A Helical Minibinder Against an MPN Domain-Containing Protein

The starting design was a 93-residue minibinder that laid its first, third and fourth helices against a largely helical face of an MPN domain-containing protein from Sphingomonas haloaromaticamans.

Target: MGEWPEVIEILAACREAMLAAASEEVREQPVLANWSSLTTYLQISMSSLTSEQFRALFLDCRNRLISDDMIWNGTLTTTHFNVRDIIVRSIDICAAAVIVAHNHPSGDATPSRADIIATRMLSQALSTVDVNLHDHVIVCRGQSYSLKGNGLM

Starting binder: DDDDDDDDEEEEEEFAEEVEEEVFELAEVFAALSPRAGRVFQRRFRRFARRGGLRNRRAFRSFMKRTVRSLFSRRRFADRLAEALDERFERLR

The binder's nonpolar side chains covered target V7, I10, L11, C14 and M18, and its first helix continued toward target T40, Q43 and I44. Salt bridges reached target E6, R15, E24, E28 and R141. All structures and effects on binding here are computed estimates, and none was measured. Every edit was to the binder, and each variant was built on the running best and compared with it.

The variant with E25R and A31L gave parity in predicted affinity. On the first helix, binder E25 had formed a salt bridge with target R15, whereas arginine hydrogen-bonded to that residue's backbone. Leucine at 31 leaned on target R141, which alanine had only grazed. These exchanges brought no net benefit, and the starting design was retained.

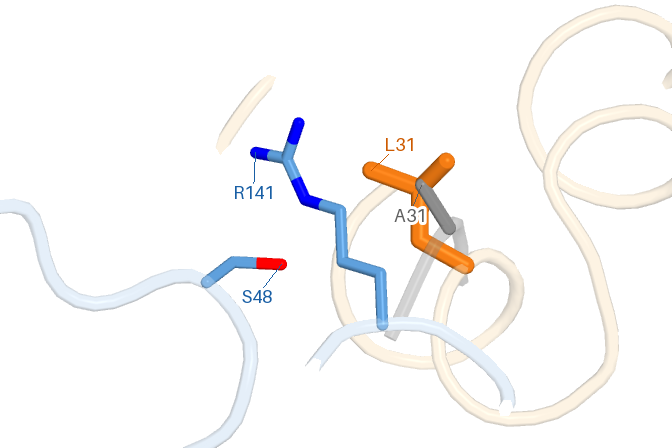
A31L beside target S48 and R141, with the old side chain gray, the new one orange and target residues blue, as in all close-ups. Only one of the repeated predictions is pictured each time, with dashes for its possible hydrogen bonds; some don't hold up in repeat predictions, and the text doesn't count them.

The binder was changed by F24D and L85F, and predicted binding improved. Position 24, on the first helix, made no lasting target contact with either side chain. On the fourth helix, leucine at 85 had touched target C14 and A17, while phenylalanine kept only C14. The contacts did not explain the gain, and neither edit could be credited alone. This variant became the running best.

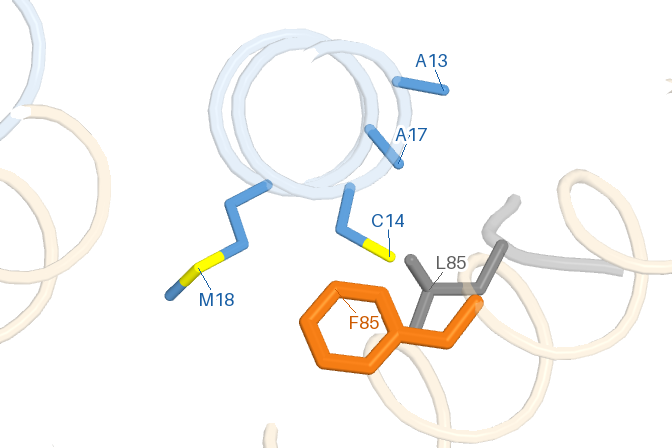
L85F with target A13, C14, A17 and M18.

There was reason to expect that F60D and R80L made binding far weaker. Binder F60, on the third helix, had covered target V7 and I10, and binder R80, on the fourth, had touched target A21 and paired with target E24. The variant could not be placed reliably on the target. A carboxylate against nonpolar side chains was a plausible cause, as was the loss of a charge partner. Both edits were dropped.

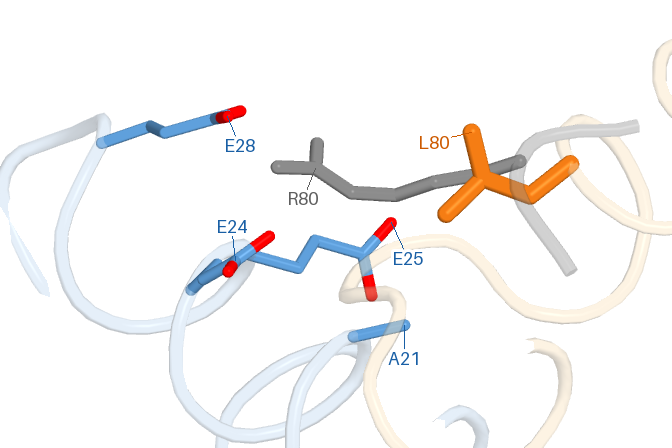
R80L, laid onto the earlier design's pose, with target A21, E24, E25 and E28.

For E28H and A32V, both on the first helix, the model indicated improved binding. Histidine at 28 gave up the glutamate's salt bridge with target R141, but lay against that arginine and hydrogen-bonded to target S47. Binder E25 meanwhile switched from target R15 to R141. Alanine at 32 had touched only target Q43, whereas valine also reached target T40 and I44. Fuller packing with a replacement charge pair probably accounted for the gain, and both edits were carried forward.

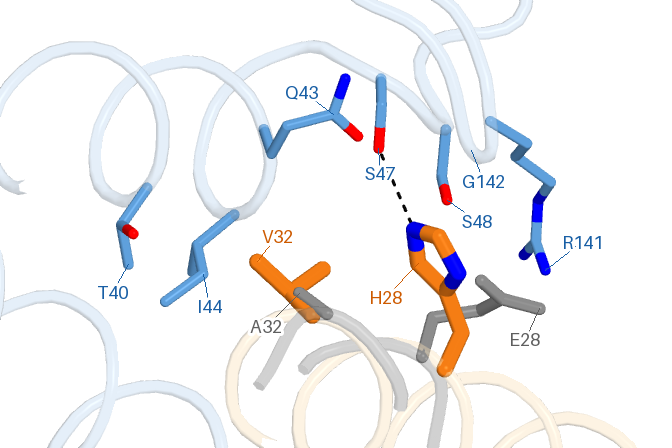
E28H and A32V, with the old binder laid onto the new pose, beside target T40, Q43, I44, S47, S48, R141 and G142.

V68W and F85M made predicted binding no different. Binder V68, on the third helix, had brushed target C14, and the larger tryptophan found no lasting partner. Methionine at 85 met target C14 as phenylalanine had, suggesting that this contact did not require a ring. Neither edit was kept.

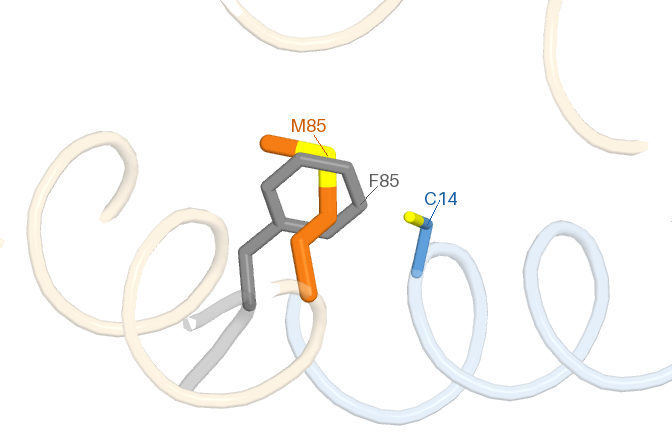
F85M, with the old binder laid onto the new pose, beside target C14.

The call for F15L and L92I was that predicted binding stayed flat. Leucine at 15, on the first helix, kept the ring's contact with target W4 and added target G2 and E3. Isoleucine at 92, on the fourth helix, extended a contact with target E9 to E6 and I10. These additions lay at the edge of the interface and apparently counted for little, so the running best stood.

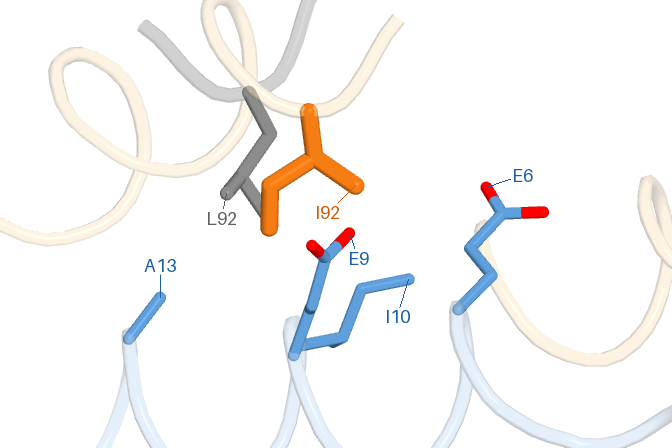
L92I with target E6, E9, I10 and A13.

The variant with M64Q and A84I showed a large loss of predicted affinity. Binder M64, on the third helix, had rested against target L11 and C14, and glutamine held neither. Isoleucine at 84, on the fourth helix, touched target A13 and C14 as well as A17, the alanine's partner, while binder R80 lost its contact with target A21. A polar amide may have suited the nonpolar patch poorly, or the branched side chain may have crowded the helices. The pair was discarded.

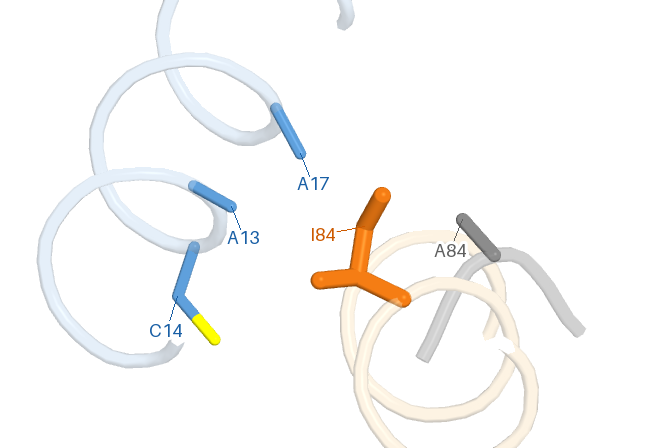
A84I, with the old binder laid onto the new pose, beside target A13, C14 and A17.

With L33V and R55W, what followed was an enhancement of predicted binding. Valine at 33, on the first helix, preserved the leucine's contact with target M18. In a binder loop, R55 had scarcely reached target E3, whereas tryptophan settled against target W4. Binder R61 also gained a salt bridge with target E6. The meeting of two large aromatic rings was a likely contributor, although it was not tested alone. This variant became the running best.

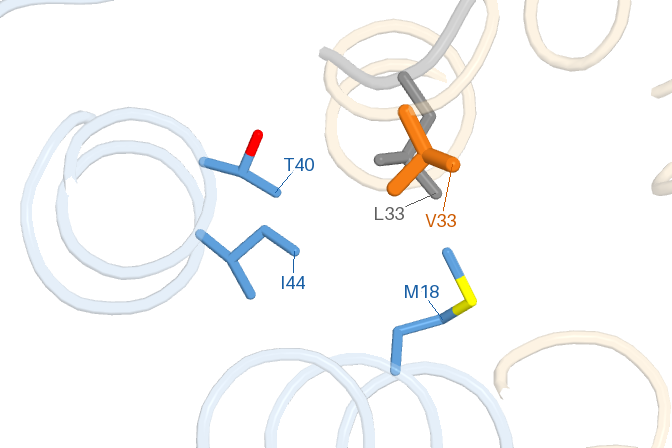
L33V with target M18, T40 and I44.

V29N and L81V were expected to make binding neither stronger nor weaker. Asparagine at 29, on the first helix, retained the valine's contacts with target M18 and I44 but lost R15. Valine at 81, on the fourth helix, kept target M18 and traded C14 for A17. Both side chains still bordered the target's methionine, which may explain the tolerance. Neither was adopted.

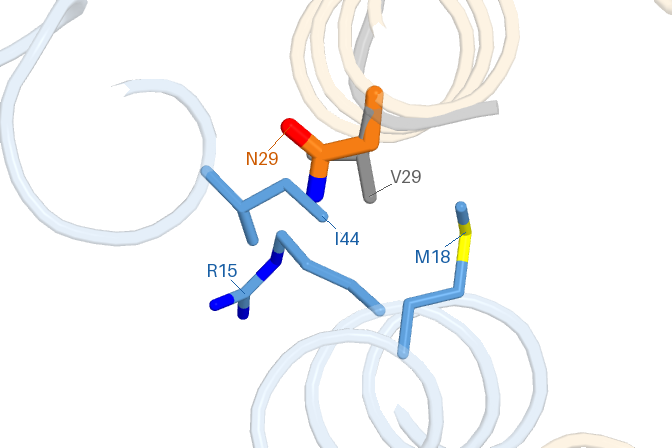
V29N with target R15, M18 and I44.

Modelling of R57P and D79R indicated unaltered binding. Proline at 57, on the third helix, surrendered the arginine's salt bridge with target E6 and only skimmed target E3 and E6. Position 79, on the fourth helix, stayed clear of the target before and after. The bridge seemed dispensable, perhaps because binder R61 also paired with target E6. The running best was unchanged.

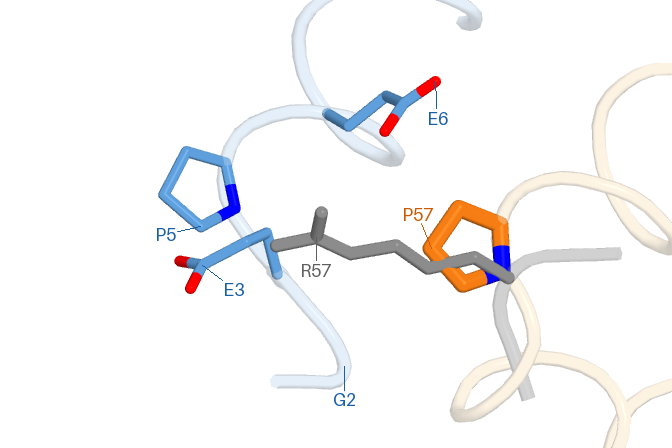
R57P with target G2, E3, P5 and E6.

F15Y and L26I, both on the first helix, made no difference to predicted binding. Tyrosine kept the contact with target W4, hydrogen-bonded to its backbone and reached target I8. Isoleucine met target L11, C14 and R15 just as leucine had. Binder E22 lost its salt bridge with target R15, possibly offsetting the new bond. The edits were set aside.

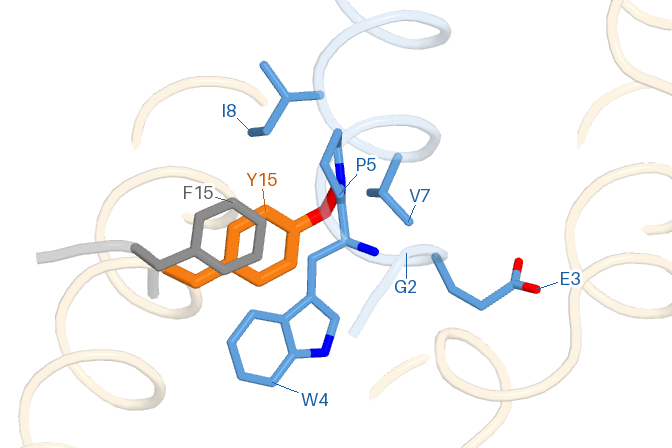
F15Y with target G2, E3, W4, P5, V7 and I8.

For V29T and R76E, the computed call was level binding. Threonine at 29, like asparagine, kept target M18 and I44 and lost R15. Binder R76, on the fourth helix, had formed salt bridges with target E24 and E28, and glutamate instead put a like charge near target E28. That reversal would ordinarily be unfavorable, but neighboring binder R80, also a partner of target E24, may have cushioned it. Neither edit went forward.

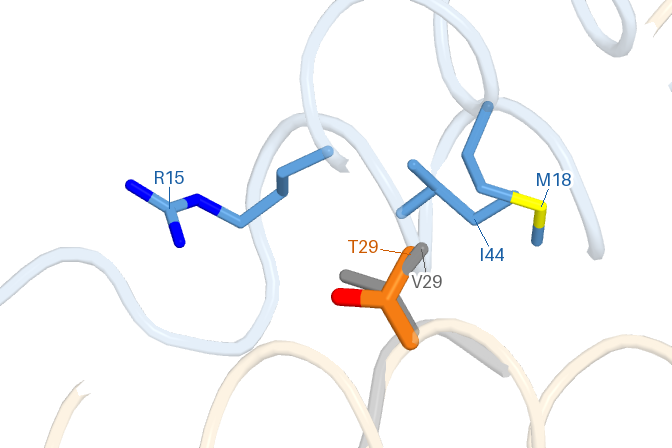
V29T with target R15, M18 and I44.

The variant with E25S and F85M gave parity in predicted affinity. Serine at 25 replaced a salt bridge with target R141 and a hydrogen bond to target S48 with a hydrogen bond to target R15. Methionine at 85 matched the phenylalanine's contacts, which by then included target I10 as well as C14. Position 25 again appeared not to need an acid, and the running best remained.

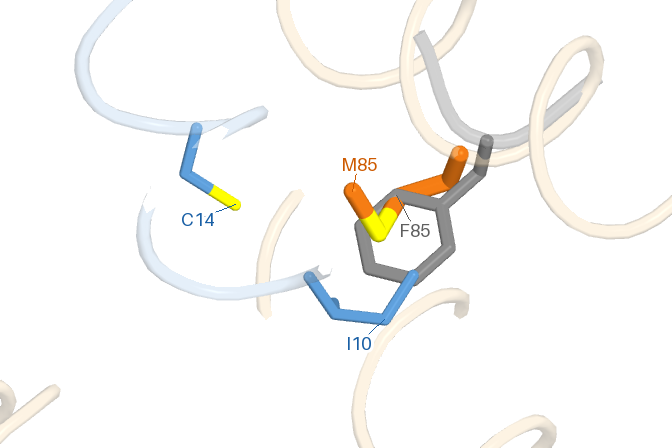
F85M with target I10 and C14.

The binder was changed by R61K and R88F, with no net effect on predicted binding. Lysine at 61, on the third helix, did not sustain the arginine's salt bridge with target E6. Binder R88, on the fourth helix, had touched target A13 and paired with target E16, while phenylalanine turned to target E9 and I10. New packing may have balanced the lost charge pairs. The pair was not retained.

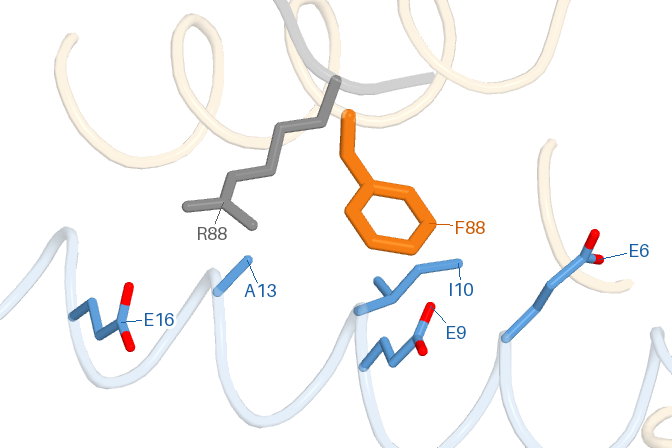
R88F with target E6, E9, I10, A13 and E16.

There was reason to expect similar binding with L54Y and R76H. Leucine at 54, in a loop, had lain against target W4 and V7, whereas tyrosine made only glancing contact with V7. Histidine at 76 exchanged the arginine's salt bridges for hydrogen bonds to target E24 and the backbone of target A21. As with glutamate there, the arginine seemed replaceable. The running best held.

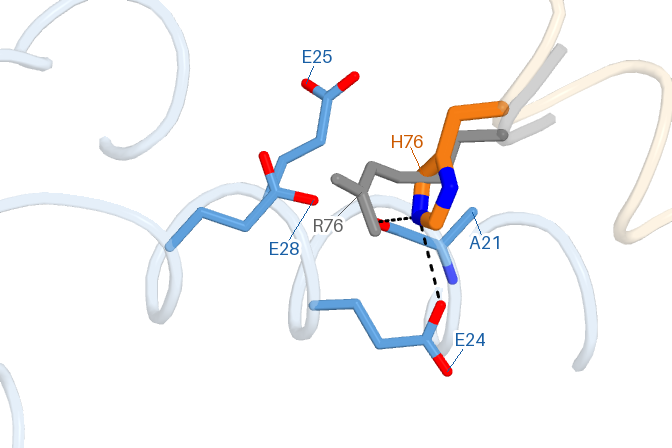
R76H with target A21, E24, E25 and E28.

For E22N and L26A, both on the first helix, the model indicated essentially unchanged binding. Asparagine kept the contacts with target I8 and L11 but lost the salt bridge with target R15. Alanine retained target C14 and let go of L11 and R15. Binder F30 and F41 gained contacts with target C14 and L11, respectively, perhaps compensating for the smaller side chain. Neither edit was kept.

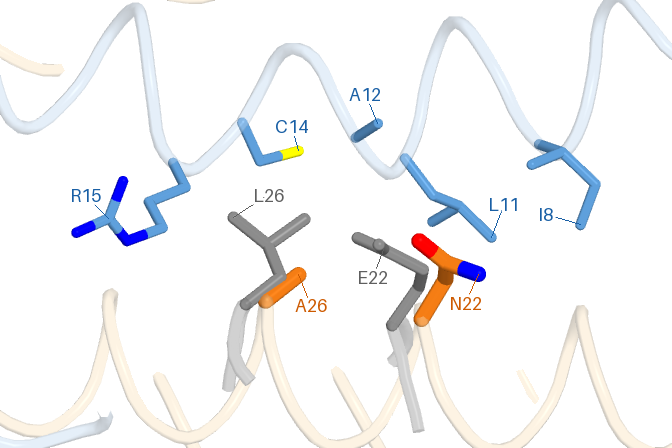
E22N and L26A with target I8, L11, A12, C14 and R15.

F41M and F85W made predicted binding weaker. Position 41, on the second helix, only grazed target L11 with either side chain. Tryptophan at 85 kept target I10 but lost C14, which leucine, phenylalanine and methionine had all reached. Binder L26 and F45 also lost target L11. The larger ring may have fitted poorly, though F41M could also have disturbed the binder's own packing. The variant was rejected.

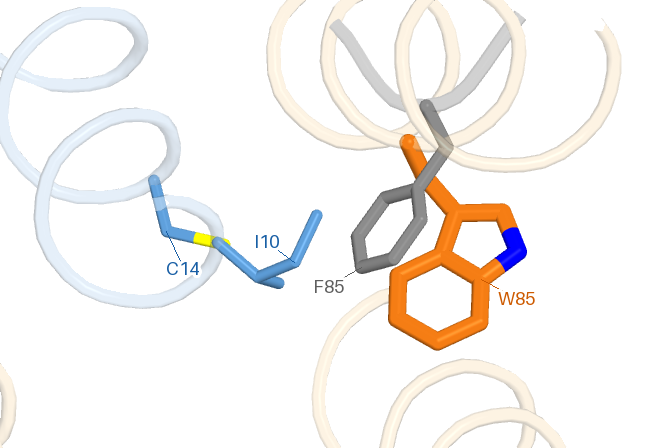
F85W with target I10 and C14.

The best design overall carried F24D, E28H, A32V, L33V, R55W and L85F. It was predicted to bind far better than the starting design, with a confidently modelled interface.

Final binder: DDDDDDDDEEEEEEFAEEVEEEVDELAHVFAVVSPRAGRVFQRRFRRFARRGGLWNRRAFRSFMKRTVRSLFSRRRFADRLAEAFDERFERLR

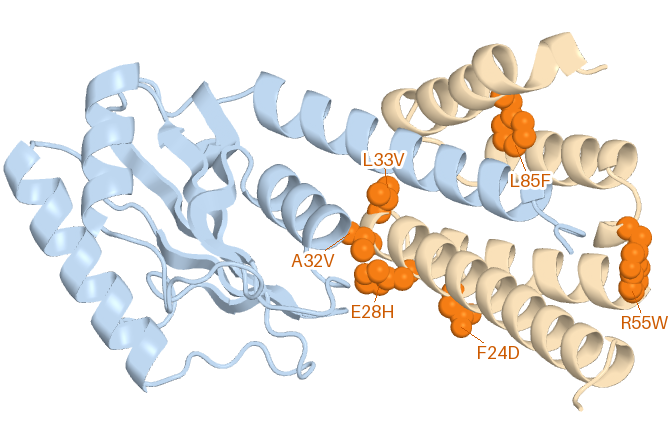
The final complex, with the target pale blue, the binder pale orange and side chains that differ from the start as orange spheres.

Against this target, the predictions favor nonpolar coverage of the stripe formed by its V7, I10, L11, C14 and M18. The best design supplied this in part with phenylalanine at binder 60, methionine at 64 and phenylalanine at 85, where methionine served about equally. At the ends of the stripe, the predictions favor tryptophan at binder 55 against target W4, valine at 32 against target T40, Q43 and I44, and histidine at 28 beside target S47 and R141. Because edits came in pairs, these individual assignments remain inferences.

The predictions disfavor charged or polar side chains at binder 60 and 64, and extra bulk as isoleucine at 84 or tryptophan at 85. They also argue for keeping binder R80 opposite target E24, since its replacement accompanied a large loss. The salt bridges from binder 22, 25, 57, 61, 76 and 88 could each be given up with little predicted change, and added contacts at the rim often brought nothing. What the target appeared to want most was a well-fitted nonpolar surface, with considerable freedom in the charges around it.